# Substitutions in a minibinder against YwnA

An arginine near the N terminus of YwnA, a putative helix-turn-helix transcriptional regulator from Bacillus subtilis, marks a site that combines positive charge, valine side chains and an asparagine-bearing loop. All structures and binding effects described here are computed predictions, however plausible, and none has been measured.

Target sequence: MINSRLAVAIHILSLISMDEKTSSEIIADSVNTNPVVVRRMISLLKKADILTSRAGVPGASLKKDPADISLLEVYRAVQKQEELFAVHENPNPKCPVGKKIQNALDETFESVQRAMENELASKSLKDVMNHLF

Starting binder, 73 residues: SAVRRRLGITDDDFDDIIDVYLNFDFKNGSVDDFYALAAAATGHATADAREVILDLFYDEDGTYDFERARRRQ

This is the structural model for those sequences.
């Protein structure tokens, strides 16, 4: 499964945008996941300066307007590994065919990675919220 | 948590366990399958993965949270 972290994060941000007092338990129920997942995503979003909170004030709030929150920055905030196609092992470097195949795969995967990142950068949280609501 | 520190569960390990949870087929898999996948993803023993999962993911009854996840799917 490619990447439910981004979907969960966008869902979290959408709910918080609508009601800053929403608890992680309420968010988890809406997302249909465990509150520990929600709390981890919120922690990562705070570390990336997408969310903020204050001691003694319930909830979290967006640090900037939904139109100014790109999906790329959300993706980068919550993904442990930003690359879609990390390769664990290279072919035998002494095999000319294996080396050529590895280079072709690397170039192709880099191109797909850039296309995905460019598309995410072109979309904002507001764009998603307008589609869903 | 104290359990995470005692067992040497890093932030990377915690994130790996979160990803296993998010992708696990709770409808068709057993709780032991989940613990085994978490152990494999983090390089920890299955008993250690189980202990940290019970501490982090489960409410008052660890068995109950697995059944909640199953029902959600």
């Amino acid at each position: 499964m490619i990447n439910s972290r981004l979907a969960v994060a966008i869902h979290i941000l959408s709910l918080i945008s609508m009601d800053e007092k929403t608890s992680s338990e309420i968010i988890a129920d809406s997302v249909n996941t465990n509150p520990v997942v929600v709390r981890r995503m919120i922690s990562l979003l705070k570390k990336a300066d997408i969310l903020t909170s204050r001691a003694g004030v319930p909830g979290a709030s967006l640090k900037k307007d939904p139109a100014d929150i790109s999906l790329l920055e959300v993706y980068r905030a919550v993904q442990k590994q930003e690359e879609l196609f990390a390769v664990h092992e290279n072919p035998n470097p002494k095999c000319p065919v294996g080396k050529k195949i590895q280079n072709a795969l690397d170039e192709t995967f880099e191109s797909v990675q850039r296309a995905m990142e460019n598309e995410l950068a072109s979309k904002s949280l507001k764009d998603v919220m307008n589609h869903l609501f | 948590s104290a359990v995470r520190r005692r067992l040497g569960i890093t932030d990377d390990d915690f994130d790996d366990i979160i990803d296993v949870y998010l992708n696990f087929d709770f409808k068709n898999g057993s709780v032991d399958d989940f613990y085994a996948l978490a152990a494999a993803a983090t390089g920890h023993a299955t008993a250690d993965a189980r202990e940290v999962i019970l501490d982090l993911f489960y409410d008052e009854d660890g068995t109950y949270d697995f059944e909640r996840a199953r029902r959600r799917q």

The binder's second helix sets aspartates against the target's Arg5, Arg40 and Lys80, and hydrophobic side chains against its Val36 and Val37. Later binder segments meet the target loop from Asn32 to Asn34. Each design changes binder residues in the baseline, the best sequence so far.

## Design 1: tryptophan in place of Phe57, asparagine in place of Arg72

Phe57 rests on the target's Asn34 and Val36, and Arg72 on its Asn32 and Thr33. If the binder takes on both substitutions, its predicted engagement is preserved, so the baseline stands. Tryptophan reproduces the phenylalanine's contacts, suggesting room for a larger ring. The shorter asparagine hydrogen-bonds to Asn32 but gives up Thr33.

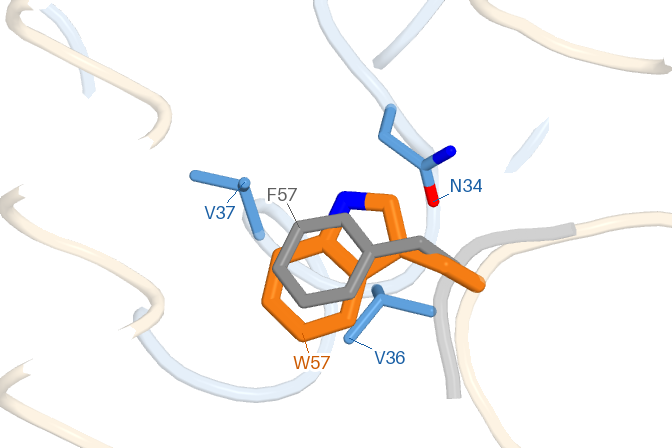
Tryptophan in place of Phe57 near Asn34, Val36 and Val37, with the old side chain gray, the new one orange and target residues blue. Only one of the repeated predictions is pictured each time, with dashes for its possible hydrogen bonds; some don't hold up in repeat predictions, and the text doesn't count them.

## Design 2: tryptophan in place of Asp15, methionine in place of Tyr21

Asp15 forms salt bridges with the target's Arg5 and Arg40, while Tyr21 lies against its Asn34 and Val37. If this pair is introduced, binding is predicted to weaken sharply. No reliable bound arrangement emerges. Losing the charge shared by the arginines is a plausible cause, though losing the tyrosine may contribute.

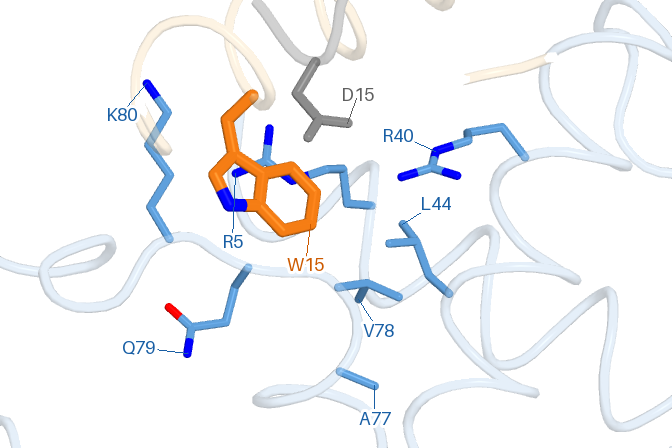
Tryptophan in place of Asp15, with target Arg5, Arg40 and Lys80.

## Design 3: methionine in place of Leu56, glutamine in place of Arg72

Leu56 grazes target Val36, and Arg72 makes a backbone hydrogen bond to target Asn32. The binder bearing both substitutions is modelled to engage about as tightly as the baseline, which stays. Both new residues keep the old contacts, suggesting that position 72 does not need a charge.

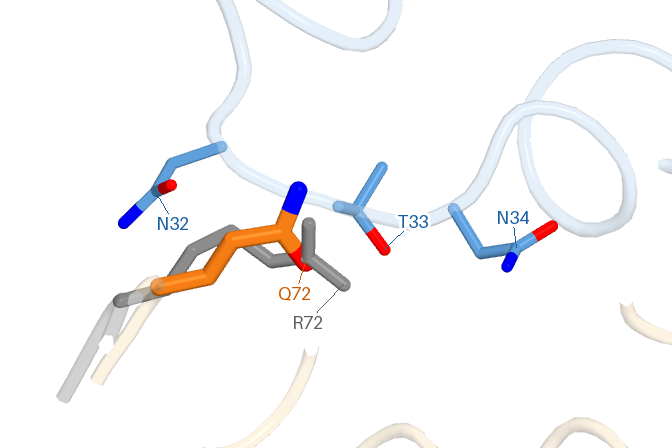
Glutamine in place of Arg72, with target Asn32, Thr33 and Asn34.

## Design 4: valine in place of Leu56, aspartate in place of Glu67

Leu56 only brushes target Val36, and Glu67 has no lasting target partner. With these substitutions, predicted engagement is preserved, and neither is kept. Valine settles more firmly against Val36, but that extra packing apparently adds little.

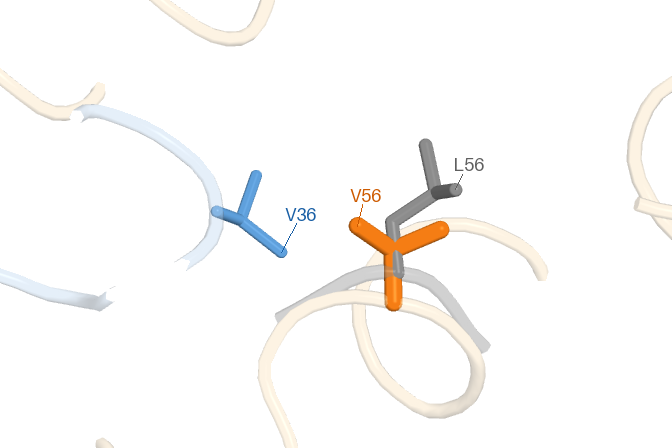
Valine in place of Leu56, with target Val36.

## Design 5: arginine in place of Leu54, glutamine in place of Arg72

Leu54, in the fourth helix, makes no consistent target contact, whereas Arg72 meets the target's Asn32 and Thr33. If both substitutions are introduced, binding is predicted to improve, and this becomes the baseline.

Gln72 adds a side-chain hydrogen bond to Asn32. Elsewhere, binder Ile18 reaches target Val36, and binder Asp19 hydrogen-bonds to target Asn3. Pairing amides may help, but the same glutamine brings no gain in design 3, so Arg54 may contribute indirectly despite staying off the interface.

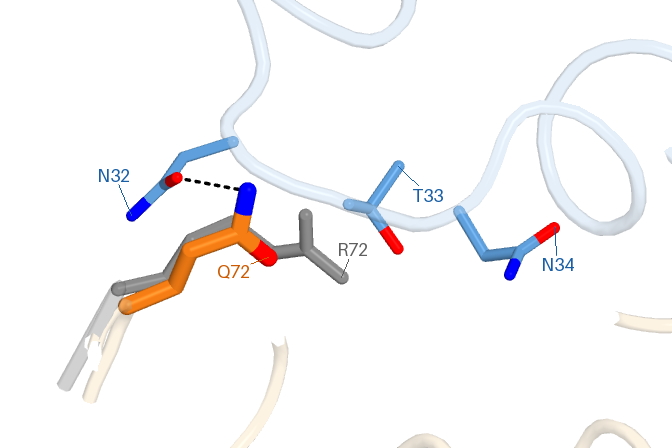
Glutamine in place of Arg72, with target Asn32, Thr33 and Asn34.

## Design 6: methionine in place of Leu56, lysine in place of Glu60

Leu56 skims the target's Val36 and Arg39, while loop residue Glu60 has no regular partner. The binder bearing this pair is expected to engage as tightly as the baseline, which is retained. Methionine also just skims Val36 and lysine finds no stable contact, so both appear peripheral.

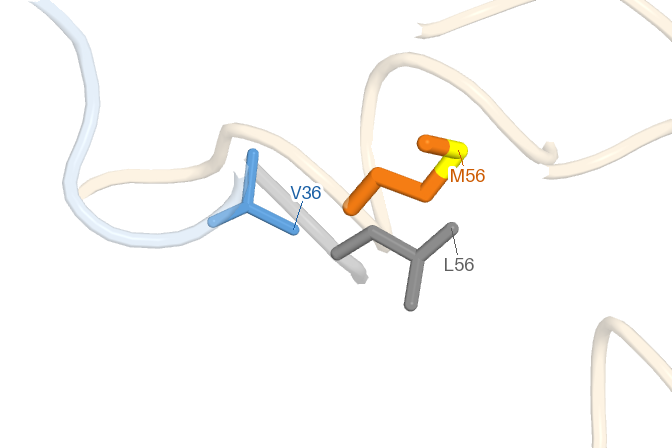
Methionine in place of Leu56, with target Val36.

## Design 7: valine in place of Leu56, threonine in place of Tyr64

Leu56 lightly touches target Val36, as loop residue Tyr64 does target Asn34. If the binder takes on both substitutions, predicted engagement is impaired. Valine presses on Val36, threonine loses Asn34, and binder Glu60 approaches the like-charged target Glu25. Since design 4 tolerates this valine, removing the ring at 64 is the likelier cause, perhaps through a shifted loop.

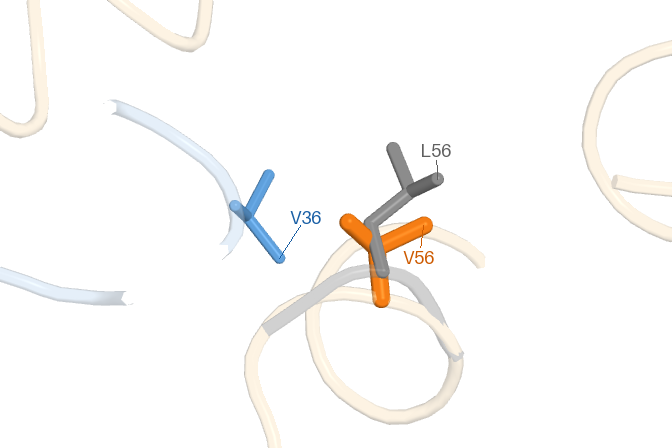
Valine in place of Leu56, with target Val36.

## Design 8: glutamine in place of Phe14, phenylalanine in place of Tyr64

Phe14 covers the target's Val36 and Arg40, and Tyr64 grazes its Asn34. If these substitutions are introduced, computed binding weakens greatly. Glutamine keeps only a faint touch on Arg40, Phe64 has no lasting contact, and hydrogen bonds to the target's Lys80 and Asn3 disappear. A polar amide may be a poor neighbour for hydrophobic Val36.

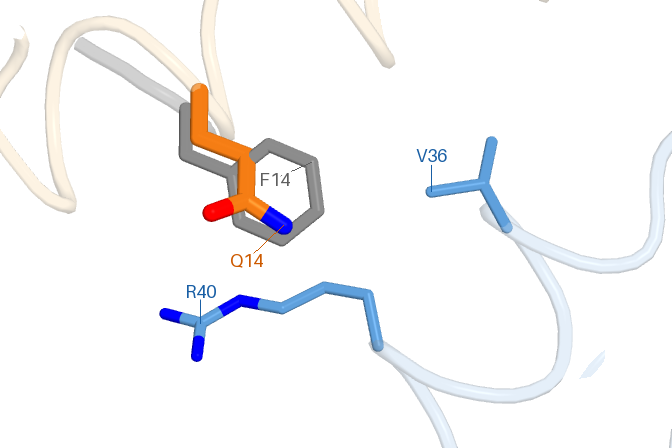
Glutamine in place of Phe14, with target Val36 and Arg40.

## Design 9: leucine in place of Phe14, threonine in place of Ser30

Phe14 leans on the target's Val36 and Arg40, while Ser30 lies in a loop outside the interface. The binder bearing both substitutions is predicted to engage more tightly than the baseline and replaces it.

Leucine touches the same residues only lightly, Thr30 remains uninvolved, and binder Asp11 now rests against Arg40. A smaller hydrophobic side chain may let the helix settle better, although the substitutions' effects cannot be separated.

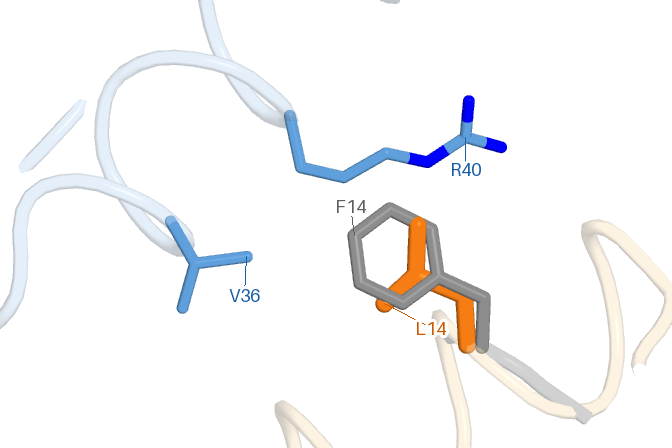
Leucine in place of Phe14, with target Val36 and Arg40.

## Design 10: glycine in place of Tyr58, phenylalanine in place of Tyr64

Of these loop residues, Tyr58 has no persistent target contact and Tyr64 brushes target Asn34. If the binder takes on this pair, predicted engagement is enhanced, and both enter the baseline. Neither new residue holds the target, so contacts do not explain the gain. Phe64 also occurs in design 8, which points toward Gln14 as the liability there.

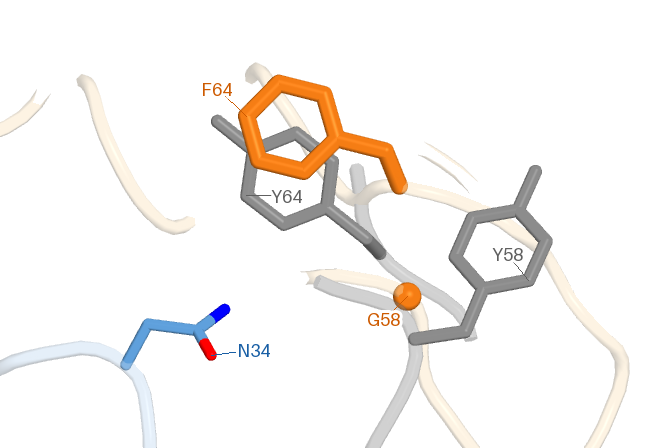
Phenylalanine in place of Tyr64 and glycine in place of Tyr58, with target Asn34.

## Design 11: glutamine in place of Asp15, asparagine in place of Phe57

Asp15 bridges the target's Arg5 and Arg40, and Phe57 covers its Asn34 and Val36. If both amides are introduced, binding is expected to weaken severely. The binder can no longer be placed with confidence. Glutamine cannot form salt bridges and asparagine offers little hydrophobic surface, so either could be responsible.

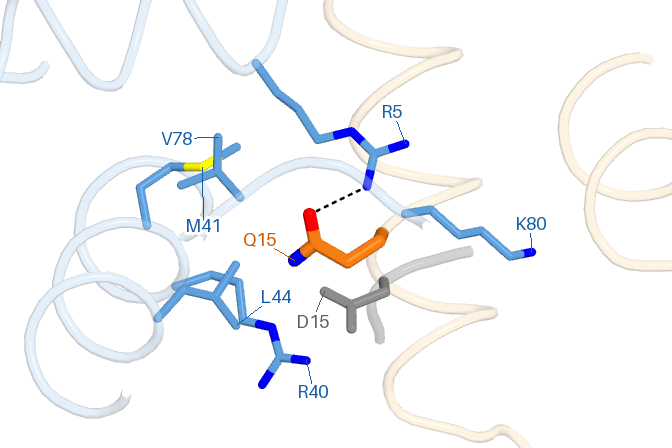
Glutamine in place of Asp15, with target Arg5, Arg40 and Lys80.

## Design 12: glutamate in place of Asp11, arginine in place of Gln72

Asp11 lies against target Arg40, and Gln72 hydrogen-bonds to target Asn32. The binder bearing these substitutions is modelled to engage less tightly than the baseline. Glutamate gains salt bridges to the target's Arg40 and Lys47, while arginine loses the side-chain bond to Asn32. The new ion pairs may not repay that loss and their own cost in shed water.

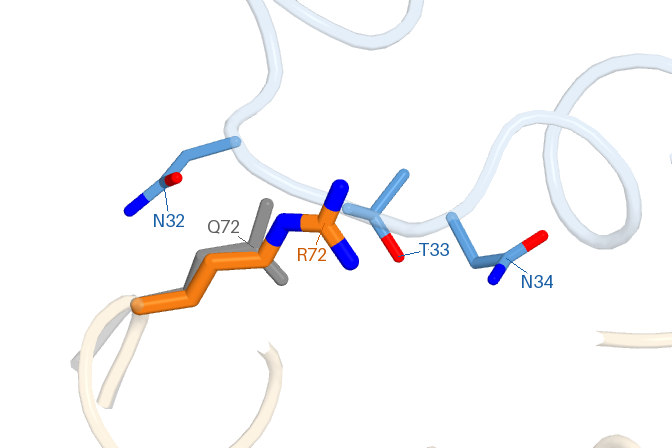
Arginine in place of Gln72, with target Asn32, Thr33 and Asn34.

## Design 13: aspartate in place of Asn23, phenylalanine in place of Ala69

Asn23 grazes the target's Met1 and Asn3, while Ala69, in the fifth helix, has no stable target partner. With both substitutions, predicted engagement is badly impaired. No dependable complex emerges, and the sparse original contacts do not explain why. The bulky ring might disturb the binder's own fold.

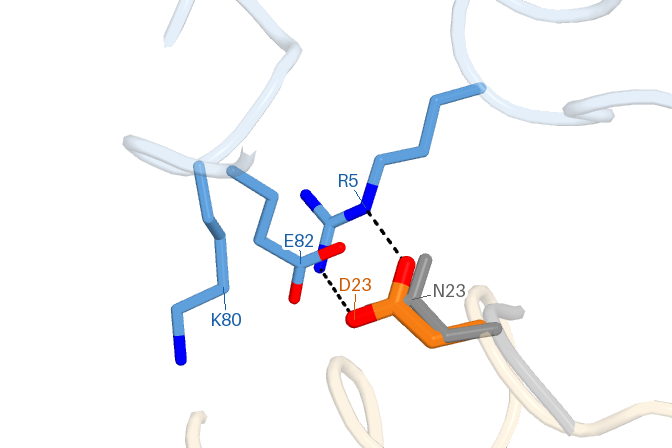
Aspartate in place of Asn23, with the old binder overlaid on the new pose beside target Arg5, Lys80 and Glu82.

## Design 14: tyrosine in place of Asp15, leucine in place of Asp19

Both aspartates pair with target Arg5. Asp15 also reaches target Arg40, and Asp19 target Asn3. If these substitutions are introduced, predicted binding falls steeply. The binder's placement becomes uncertain, plausibly because neither replacement can balance the arginines' charge.

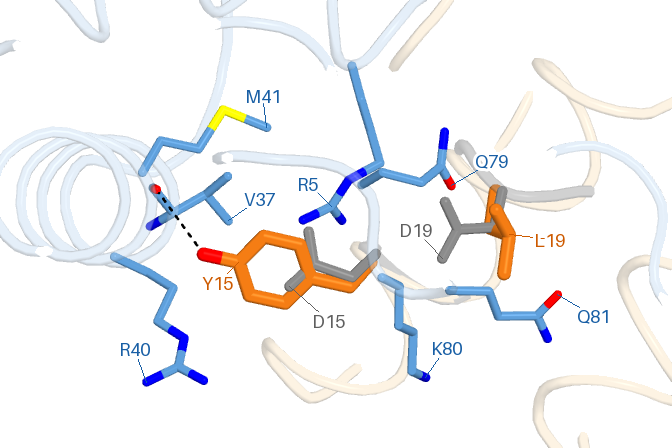
Tyrosine in place of Asp15 and leucine in place of Asp19, with target Arg5, Val37, Arg40 and Lys80.

## Design 15: glutamate in place of Asp11, asparagine in place of Gln72

Asp11 touches the target's Arg40, and Gln72 its Asn32 and Thr33. The binder bearing this pair is predicted to engage far less tightly than the baseline. Glutamate again bridges target Arg40 and Lys47, but asparagine loses Thr33 and the side-chain bond to Asn32. Only position 72 differs from design 12, suggesting that short reach is costly here, although design 1 tolerates it in another background.

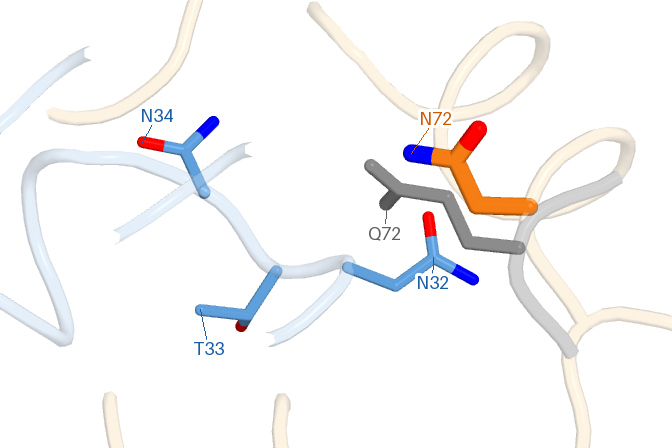
Asparagine in place of Gln72, with target Asn32, Thr33 and Asn34.

## Design 16: phenylalanine in place of Leu14, arginine in place of Gln72

Leu14 skims the target's Val36 and Arg40, and Gln72 hydrogen-bonds to its Asn32. If the binder takes back both starting residues, predicted engagement is impaired. Phenylalanine restores closer packing, while arginine again forfeits the side-chain hydrogen bond. That loss may matter more than the packing, though neither substitution is tested alone.

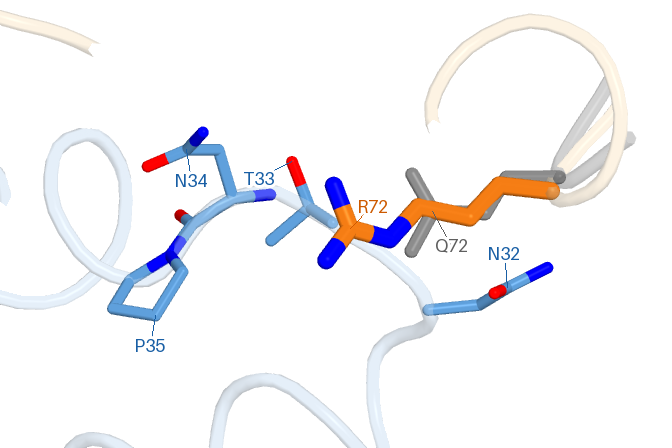
Arginine in place of Gln72, with target Asn32 through Pro35.

## What the predictions favor

Design 10 is the best overall, with a confidently modelled interface and far better predicted binding than the start. It carries Leu14, Thr30, Arg54, Gly58, Phe64 and Gln72.

Final sequence: SAVRRRLGITDDDLDDIIDVYLNFDFKNGTVDDFYALAAAATGHATADAREVIRDLFGDEDGTFDFERARRQQ

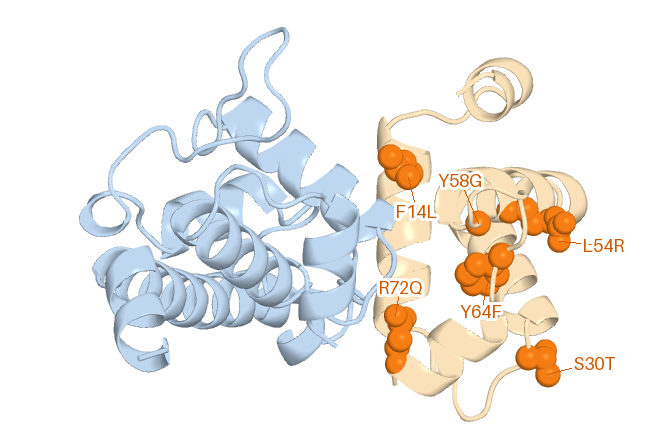
The final complex, with the target pale blue, the binder pale orange and side chains that differ from the start as orange spheres.

The predictions favor an acidic second helix, with Asp15 between target Arg5 and Arg40, Asp19 at target Arg5 and Asn3, and Asp12 and Asp16 at target Lys80. Alongside, the binder's Tyr21 and Leu22 cover target Val37, and an aromatic residue at 57 covers target Asn34 and Val36.

The favored combinations have a modest hydrophobic side chain at binder position 14 and a glutamine at 72, long enough to hydrogen-bond to target Asn32 while touching Thr33. Thr30, Arg54, Gly58 and Phe64 accompany gains without steady target contacts, so their roles remain uncertain.

Above all, the predictions argue against replacing Asp15, since every pair that does so fares far worse. With less certainty, they discourage glutamine at 14, threonine at 64, glutamate at 11, and aspartate at 23 together with phenylalanine at 69.